A site built from helices, where leucines and valines lie beside glutamates and lysines, poses a double chemical problem. Covering nonpolar surface is favorable, but taking water away from a charge is costly unless a partner compensates. The target here was a bacterial four-helix bundle protein, and the binder was an antibody Fv.

The target sequence: MCTLAEPSTLQKKAEIFLEKDVYPLLKNFPQSEKFSLSQEIKQSCFKLIRASVMANNLKVVKKRVEWLEEADAEKTLLLVLFGVARTQKYITQKKLL

The starting antibody: VH: QVQLVQSGAEVKKPGSSVKVSCKASGGSIRRYLISWVRQAPGQGLEWMGWILKVVAMPNYAQKFQGRVIITADESSNTAYMELNSLKSEDTAVYYCAKLRFLYDAETAKVRPDYMNIWGQGTMVTVSS VL: DIVLTQTPLSLPVSLGDQASISCRSSQSVVDSNGNTLLHWYLQKPGQSPKLLIYKVSNRYSGVPDRFSGSGSGTDFTLKISRVEAEDLGVYFCSQSAQNPTVTFGAGTKLELK

A model of the two together, with the target as the first chain:
Amino acid sequence: MCTLAEPSTLQKKAEIFLEKDVYPLLKNFPQSEKFSLSQEIKQSCFKLIRASVMANNLKVVKKRVEWLEEADAEKTLLLVLFGVARTQKYITQKKLL
Amino acid sequence: QVQLVQSGAEVKKPGSSVKVSCKASGGSIRRYLISWVRQAPGQGLEWMGWILKVVAMPNYAQKFQGRVIITADESSNTAYMELNSLKSEDTAVYYCAKLRFLYDAETAKVRPDYMNIWGQGTMVTVSS
Amino acid sequence: DIVLTQTPLSLPVSLGDQASISCRSSQSVVDSNGNTLLHWYLQKPGQSPKLLIYKVSNRYSGVPDRFSGSGSGTDFTLKISRVEAEDLGVYFCSQSAQNPTVTFGAGTKLELK
């Protein structure tokens, strides 16, 4: 069953999160992480946005569910990556998401 | 669609080592939690360990600690399980599987869920 | 480690029978978020294991509705309402609650009488 929420709400929240929260946070990560932890965090955010776009735009319910499951997987990975960042003391709050 | 394809059967002598490969398609292995499970002939399933490449930290079952090395290579999109100091009791089919995982907020750690995609298995026979 | 005890170890059936397989855990398989991390796999002859049921009662994609899982606490059950030939094989319960450890039951072989 398709949601009755605004079609762009999930996508828009993910885009705002990337712009307003993730990019400013990554500025404080050391250059040694540029091609490792920082890159992985950005890539997971991009994949979350992509999955949100696909879930919002596809008509077939089964395909929408598959993309929502992918979005959930990327969110879970992001939480793990922020946990690593907190352990390395690059950030101070683990409840950013 | 994620698929896992394993290397072919091997026959090994006691005391040697084996390295089984598990090539992923349909996604990047660096983001997969890859588990290794073995099954001796006529026996049940035995978990050996898992890796999540993005955090670069394997976890091993205590029974295999010190003998097993689980790795992943992003450039070939392939995970590996190496088992050293082989004994006849290590004769088994070795499976790789993709685990779904959860985040445990209390411990800030990855938690395995279920294995939804399995490789075809690799028979390793250890005999003199 | 959490020990999973499956009963019976062998379950002879006729096609069309109802089948029931038990899995008992030595301790709780509930994680800190309230998930009950007990799963069921089927390994058909000559094949890799395949996921049937996750988190006690959730059928995985493509699993027929004649399969159902139930249970709470430490006692769990897999039921097959009408056994078909394609259901024959070995059924394993598994837990993933004891992070990082995954364990399996010994298996229950579903076979023809």

All structures and effects on binding were computed, and none was tested at the bench. Antibody residues carry H: or L: for the heavy or light chain and are numbered sequentially along each; target residues have no prefix. Each design was built from, and compared with, the best so far, called the parent.

## Design 1: two heavy-chain loops

The first design had isoleucine in place of H:Val54 in CDR-H2, with asparagine in place of H:Arg100, histidine in place of H:Phe101 and glutamine in place of H:Tyr103 in CDR-H3. The starting antibody had no reliable placement on the target, so its contacts were unknown. The combination was predicted to bind worse, and with its placement equally uncertain, no contact could explain why.

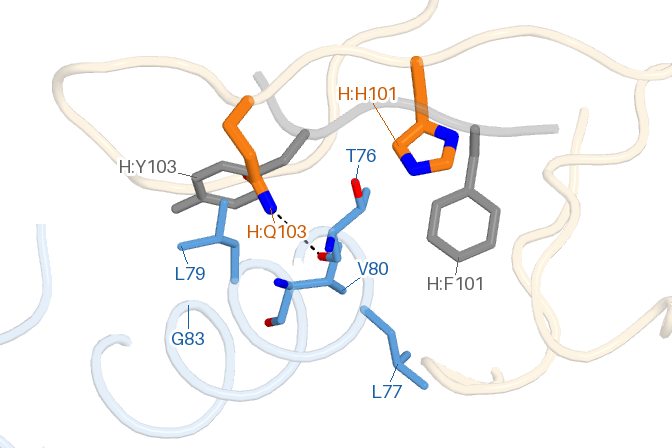
Glutamine in place of H:Tyr103 and histidine in place of H:Phe101, with old side chains gray, new ones orange, and target residues including Thr76 and Val80 blue. Here and below, any dashes link polar atoms that lie close in one sampled model; the discussion ignores those that don't recur across predictions.

## Design 2: H:Val110

Next came isoleucine in place of H:Val110, a CDR-H3 residue with no assignable partners yet. The mutation was predicted to be neutral and was not kept. A slightly larger nonpolar side chain seemed tolerable, although the pose stayed unresolved.

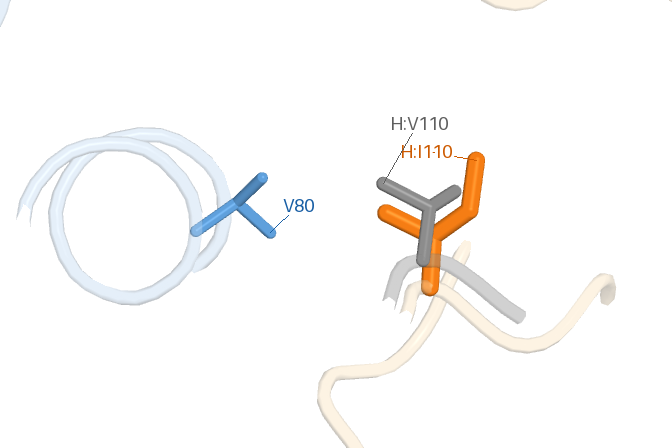
Isoleucine in place of H:Val110, with target Val80.

## Design 3: all three heavy-chain loops

This design put tyrosine in place of both H:Arg30 in CDR-H1 and H:Leu52 in CDR-H2, and leucine in place of both H:Phe101 and H:Tyr103. None had defined contacts. The predicted effect was negative, and four simultaneous mutations without a trustworthy pose left the cause open.

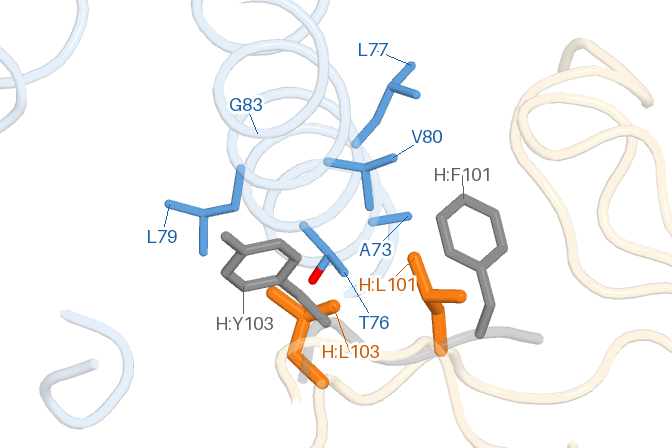
Leucine in place of H:Tyr103 and H:Phe101, with target Thr76, Leu77, Leu79 and Val80.

## Design 4: H:Tyr103

Aspartate in place of H:Tyr103, whose partners were still unknown, was then tried alone. It was predicted to be deleterious. No dependable pose emerged, but the result suggested that a short acid was a poor substitute for this aromatic ring.

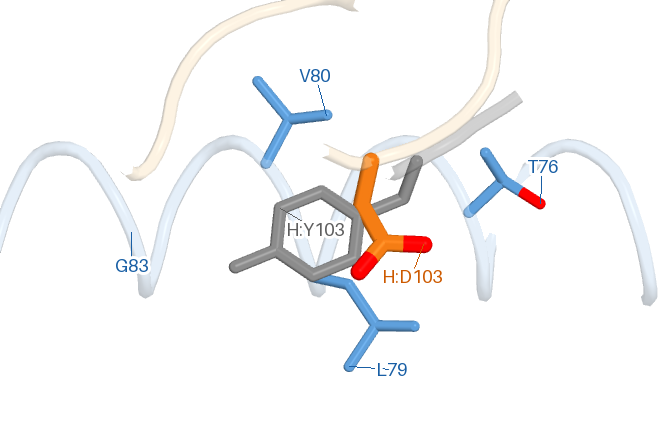
Aspartate in place of H:Tyr103, with target Thr76, Leu79, Val80 and Gly83.

## Design 5: H:Ala105

Further along CDR-H3, methionine went in place of H:Ala105, again without known contacts. This was predicted to be beneficial, and the design became the parent. The antibody could now be placed on the target, with the methionine just grazing Lys94. So light a contact hardly explained the gain; the longer side chain may have influenced how the loop sat.

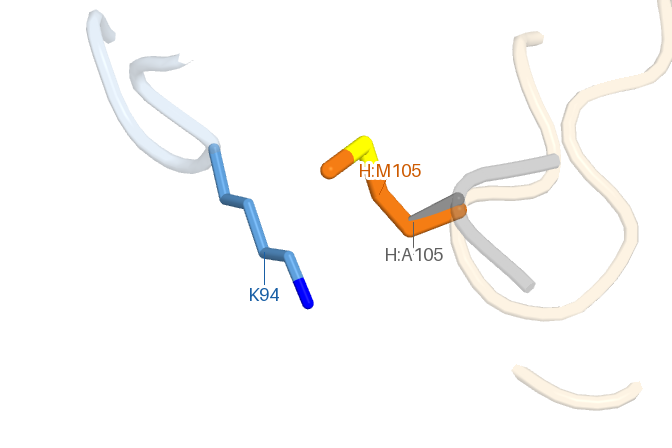
Methionine in place of H:Ala105, with target Lys94.

## Design 6: H:Arg31

Here lysine stood in place of H:Arg31 in CDR-H1. The arginine had formed salt bridges with Glu40 and Glu74, hydrogen-bonded to Ser44 and rested against Leu77, close to the like charge of Lys47. The design was predicted to bind far worse, and its pose became uncertain. Charge alone was apparently insufficient: arginine's flat guanidinium group can span several partners in a way that lysine's compact amine cannot easily match.

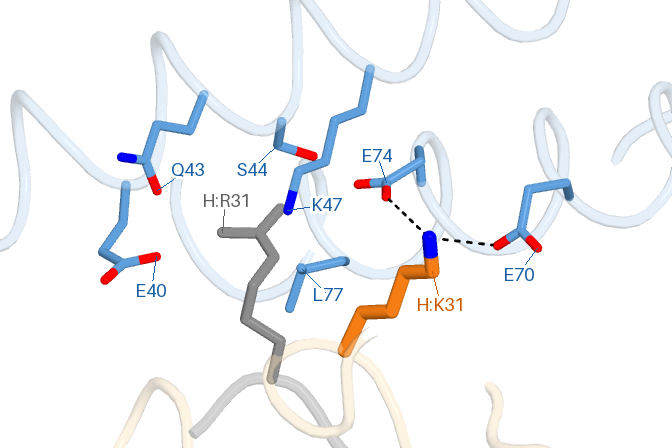
Lysine in place of H:Arg31, with target Glu40, Ser44, Lys47, Glu74 and Leu77.

## Design 7: H:Arg30

One residue earlier, lysine went in place of H:Arg30, which had lain against Glu40 and formed a salt bridge with it. The mutation was predicted to be helpful and was carried forward. Lysine kept both interactions, so the contacts did not account for the gain. With only one acidic partner, this position perhaps had less need of a guanidinium group.

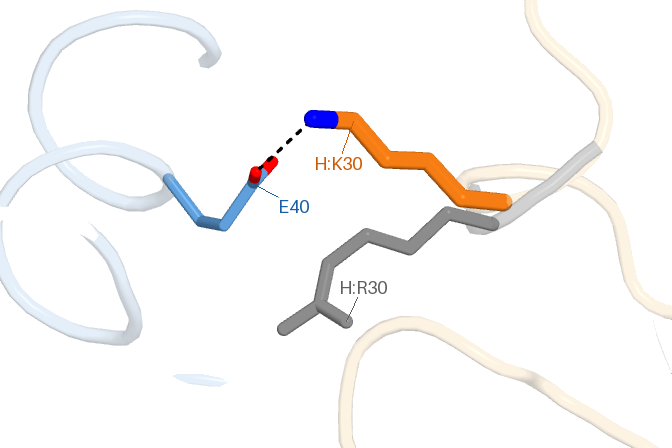
Lysine in place of H:Arg30, with target Glu40.

## Design 8: H:Tyr103 and L:Ser61

Aspartate was put in place of both H:Tyr103, which had packed against Leu79 and Val80, and L:Ser61 in CDR-L2, which had brushed Lys62. The pair was predicted to be very harmful, and the antibody no longer docked convincingly. A charge facing nonpolar side chains was a likely cause, in line with design 4, although the light-chain mutation could have contributed.

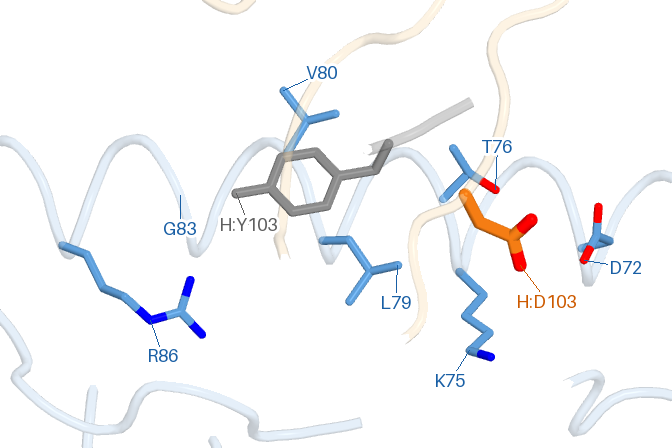
Aspartate in place of H:Tyr103, overlaid on the parent's pose, with target Lys75, Leu79 and Val80.

## Design 9: H:Leu52 and H:Phe101

Alanine in place of H:Leu52 was paired with tryptophan in place of H:Phe101. The leucine had only skimmed Val80, while the phenylalanine had covered Thr76, Leu77 and Val80. The predicted effect was strongly negative, with no reliable pose. The larger ring may have crowded the helix, or the alanine may have left a gap.

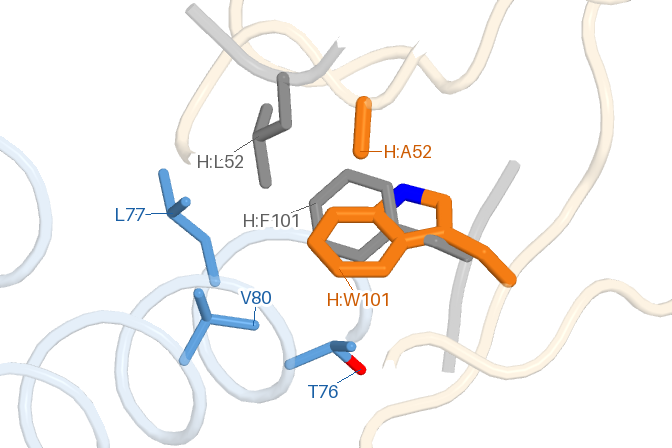
Tryptophan in place of H:Phe101 and alanine in place of H:Leu52, with target Thr76, Leu77 and Val80.

## Design 10: H:Arg100 and H:Phe101

This design had lysine in place of H:Arg100 and tyrosine in place of H:Phe101. The arginine had formed a salt bridge with Asp72 and a hydrogen bond to the Glu69 backbone; the ring had lain on Thr76, Leu77 and Val80. Predicted to bind better, the design became the parent. Lysine kept only the salt bridge, and tyrosine packed only on Thr76. Those contacts did not explain the improvement, and neither mutation could be credited alone.

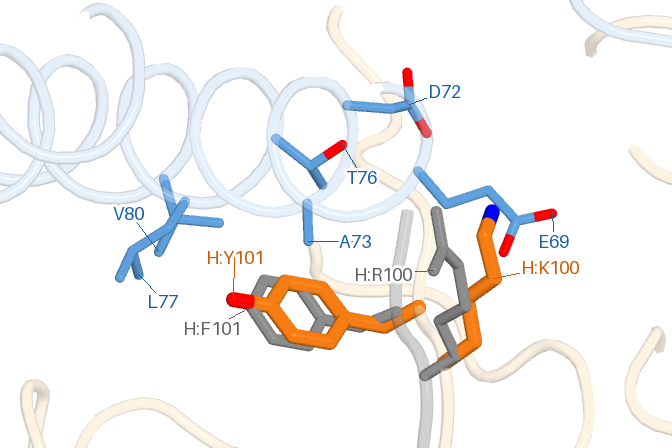
Tyrosine in place of H:Phe101 and lysine in place of H:Arg100, with target Glu69, Asp72, Thr76 and Val80.

## Design 11: CDR-H2 and H:Val110

CDR-H2 received alanine in place of H:Val55, serine in place of H:Ala56 and threonine in place of H:Pro58, while CDR-H3 received leucine in place of H:Val110. Both valines had packed against Val80, and H:Val55 also against Val84; the other two residues had no lasting contact.

The set was predicted to be beneficial, and all four mutations were kept. H:Ala55 lightly touched Val80, Leu81 and Val84, H:Leu110 stayed on Val80, and the serine and threonine found no steady partner. The unchanged H:Met57 now also packed on Val80, so a resettling of CDR-H2 was one possible reason.

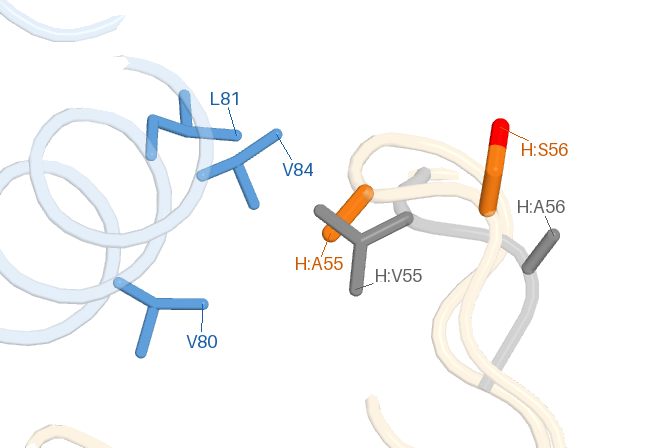
Alanine in place of H:Val55 and serine in place of H:Ala56, with target Val80, Leu81 and Val84.

## Design 12: H:Tyr103

Methionine in place of H:Tyr103 changed the residue lying across Leu79 and Val80. It was predicted to be highly deleterious. Methionine reached the same two residues, but the antibody shifted on the target. Nonpolar character was probably not enough, and the tyrosine's rigid shape may have helped to set the orientation.

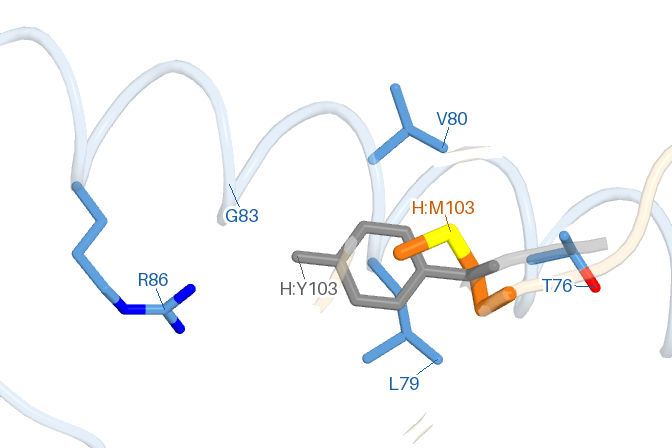
Methionine in place of H:Tyr103, with target Leu79, Val80 and Gly83.

## Design 13: H:Leu110

Arginine was then tried in place of H:Leu110, which had sat against Val80. Binding was predicted to be much worse, and the pose lost definition. Since valine, isoleucine and leucine had all been accommodated here, the likely problem was a long, charged side chain at a nonpolar contact.

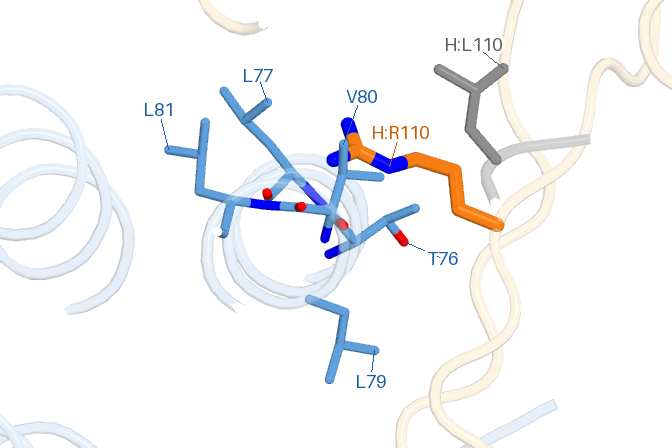
Arginine in place of H:Leu110, overlaid on the parent's pose, with target Leu77, Val80 and Leu81.

## Design 14: H:Tyr101 and H:Tyr103

Valine went in place of H:Tyr101, which by now rested on Thr76 and Val80, and aspartate in place of H:Tyr103, which rested on Leu79 and Val80. Together they were predicted to be severely harmful. The pose moved, valine touched only Thr76, and aspartate formed a salt bridge with Lys75. That ion pair apparently could not repay the lost aromatic packing.

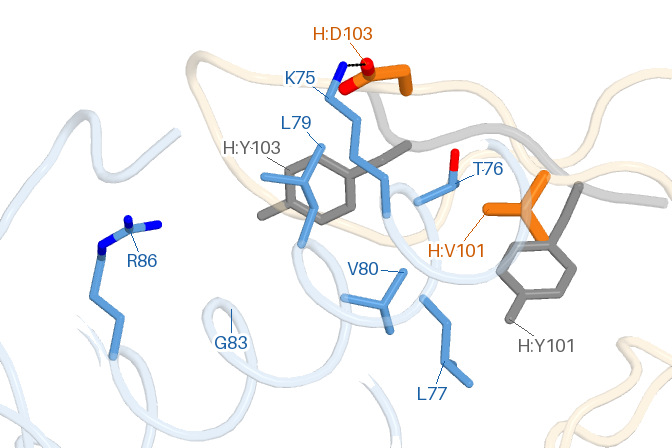
Aspartate in place of H:Tyr103 and valine in place of H:Tyr101, with target Lys75, Thr76, Leu79 and Val80.

## Design 15: H:Lys30 and H:Tyr101

Two original residues returned: arginine in place of H:Lys30, which had paired with Glu40, and phenylalanine in place of H:Tyr101, which had contacted Thr76 and Val80. The predicted effect was large and negative. Yet arginine kept the salt bridge and added a hydrogen bond to Gln43, while phenylalanine added Leu77 to its packing. The result agreed with designs 7 and 10, but the contacts offered no explanation.

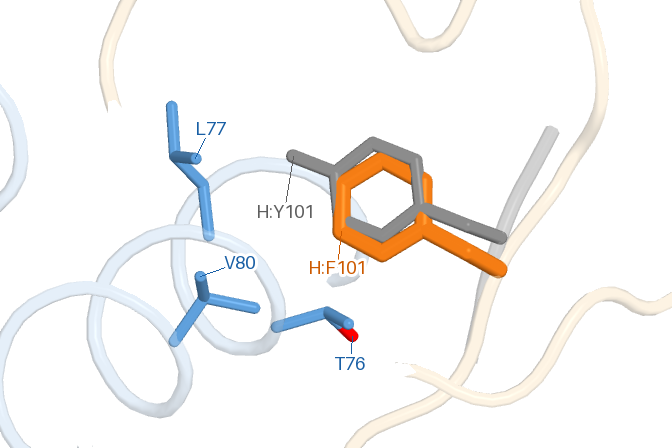
Phenylalanine in place of H:Tyr101, with target Thr76, Leu77 and Val80.

## Design 16: H:Leu102

Between the two tyrosines, threonine went in place of H:Leu102, which had made glancing contact with Thr76. The mutation was predicted to be harmless but no improvement, and the parent stayed. Threonine touched Thr76 just as lightly, which suggested a peripheral position. New packing of H:Leu52 on Leu77, H:Tyr103 on Gly83 and H:Met105 on Phe82 brought no net gain.

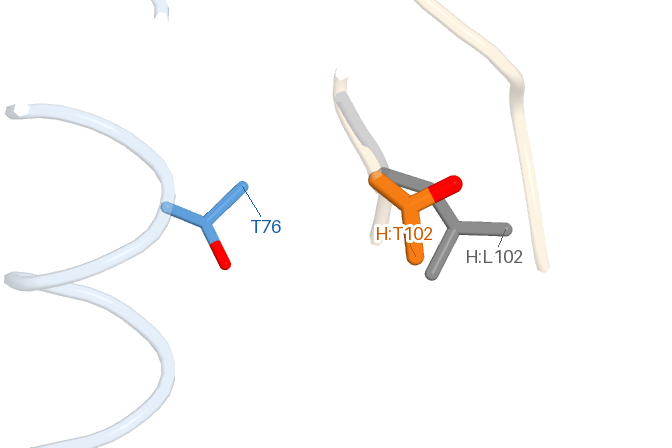
Threonine in place of H:Leu102, with target Thr76.

## Design 17: four heavy-chain positions

This design combined proline in place of H:Arg31, glutamate in place of H:Leu52, leucine in place of H:Tyr101 and isoleucine in place of H:Leu102. The arginine had linked Glu40, Ser44 and Glu74, and the tyrosine had covered Thr76 and Val80. H:Leu52 had grazed Leu77 and Val80, and H:Leu102 had grazed Thr76. The design was predicted to bind far worse and could not be placed reliably. Given design 6, losing the arginine was a plausible cause, though it was not isolated here.

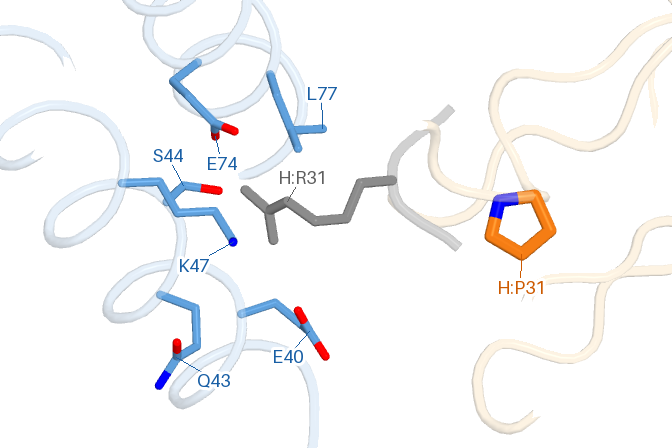
Proline in place of H:Arg31, overlaid on the parent's pose, with target Glu40, Ser44, Lys47 and Glu74.

## What the predictions favored

The best overall was design 11, which also carried the mutations of designs 5, 7 and 10. It was predicted to bind far better than the start, with moderate confidence in its modeled interface.

Its sequence: VH: QVQLVQSGAEVKKPGSSVKVSCKASGGSIKRYLISWVRQAPGQGLEWMGWILKVASMTNYAQKFQGRVIITADESSNTAYMELNSLKSEDTAVYYCAKLKYLYDMETAKLRPDYMNIWGQGTMVTVSS VL: DIVLTQTPLSLPVSLGDQASISCRSSQSVVDSNGNTLLHWYLQKPGQSPKLLIYKVSNRYSGVPDRFSGSGSGTDFTLKISRVEAEDLGVYFCSQSAQNPTVTFGAGTKLELK

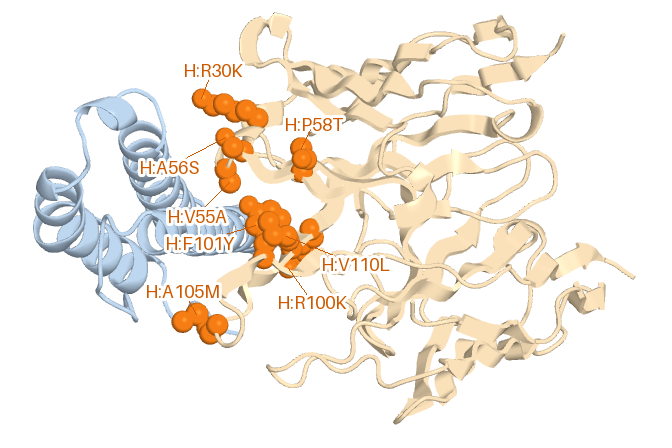
The final complex, with the target pale blue, the antibody pale orange and side chains that differ from the start as orange spheres.

The predictions favored a heavy chain that met acids with bases and nonpolar surface with nonpolar side chains. At the charged patch, that meant H:Arg31 spanning Glu40, Ser44 and Glu74, with H:Lys30 also pairing with Glu40 and H:Val54 lying against Glu40 and Leu77. Over Thr76, Leu79 and Val80, it meant the rings of H:Tyr101 and H:Tyr103, with H:Met57 and H:Leu110 closing around Val80, although H:Tyr101 was never tested alone. H:Met105 was favored too, despite little direct contact.

The predictions argued against replacing H:Arg31, even with lysine, against giving up the ring of H:Tyr103, even for methionine, and against pointing a charge at Val80. Additional contacts alone were no assurance of better predicted binding.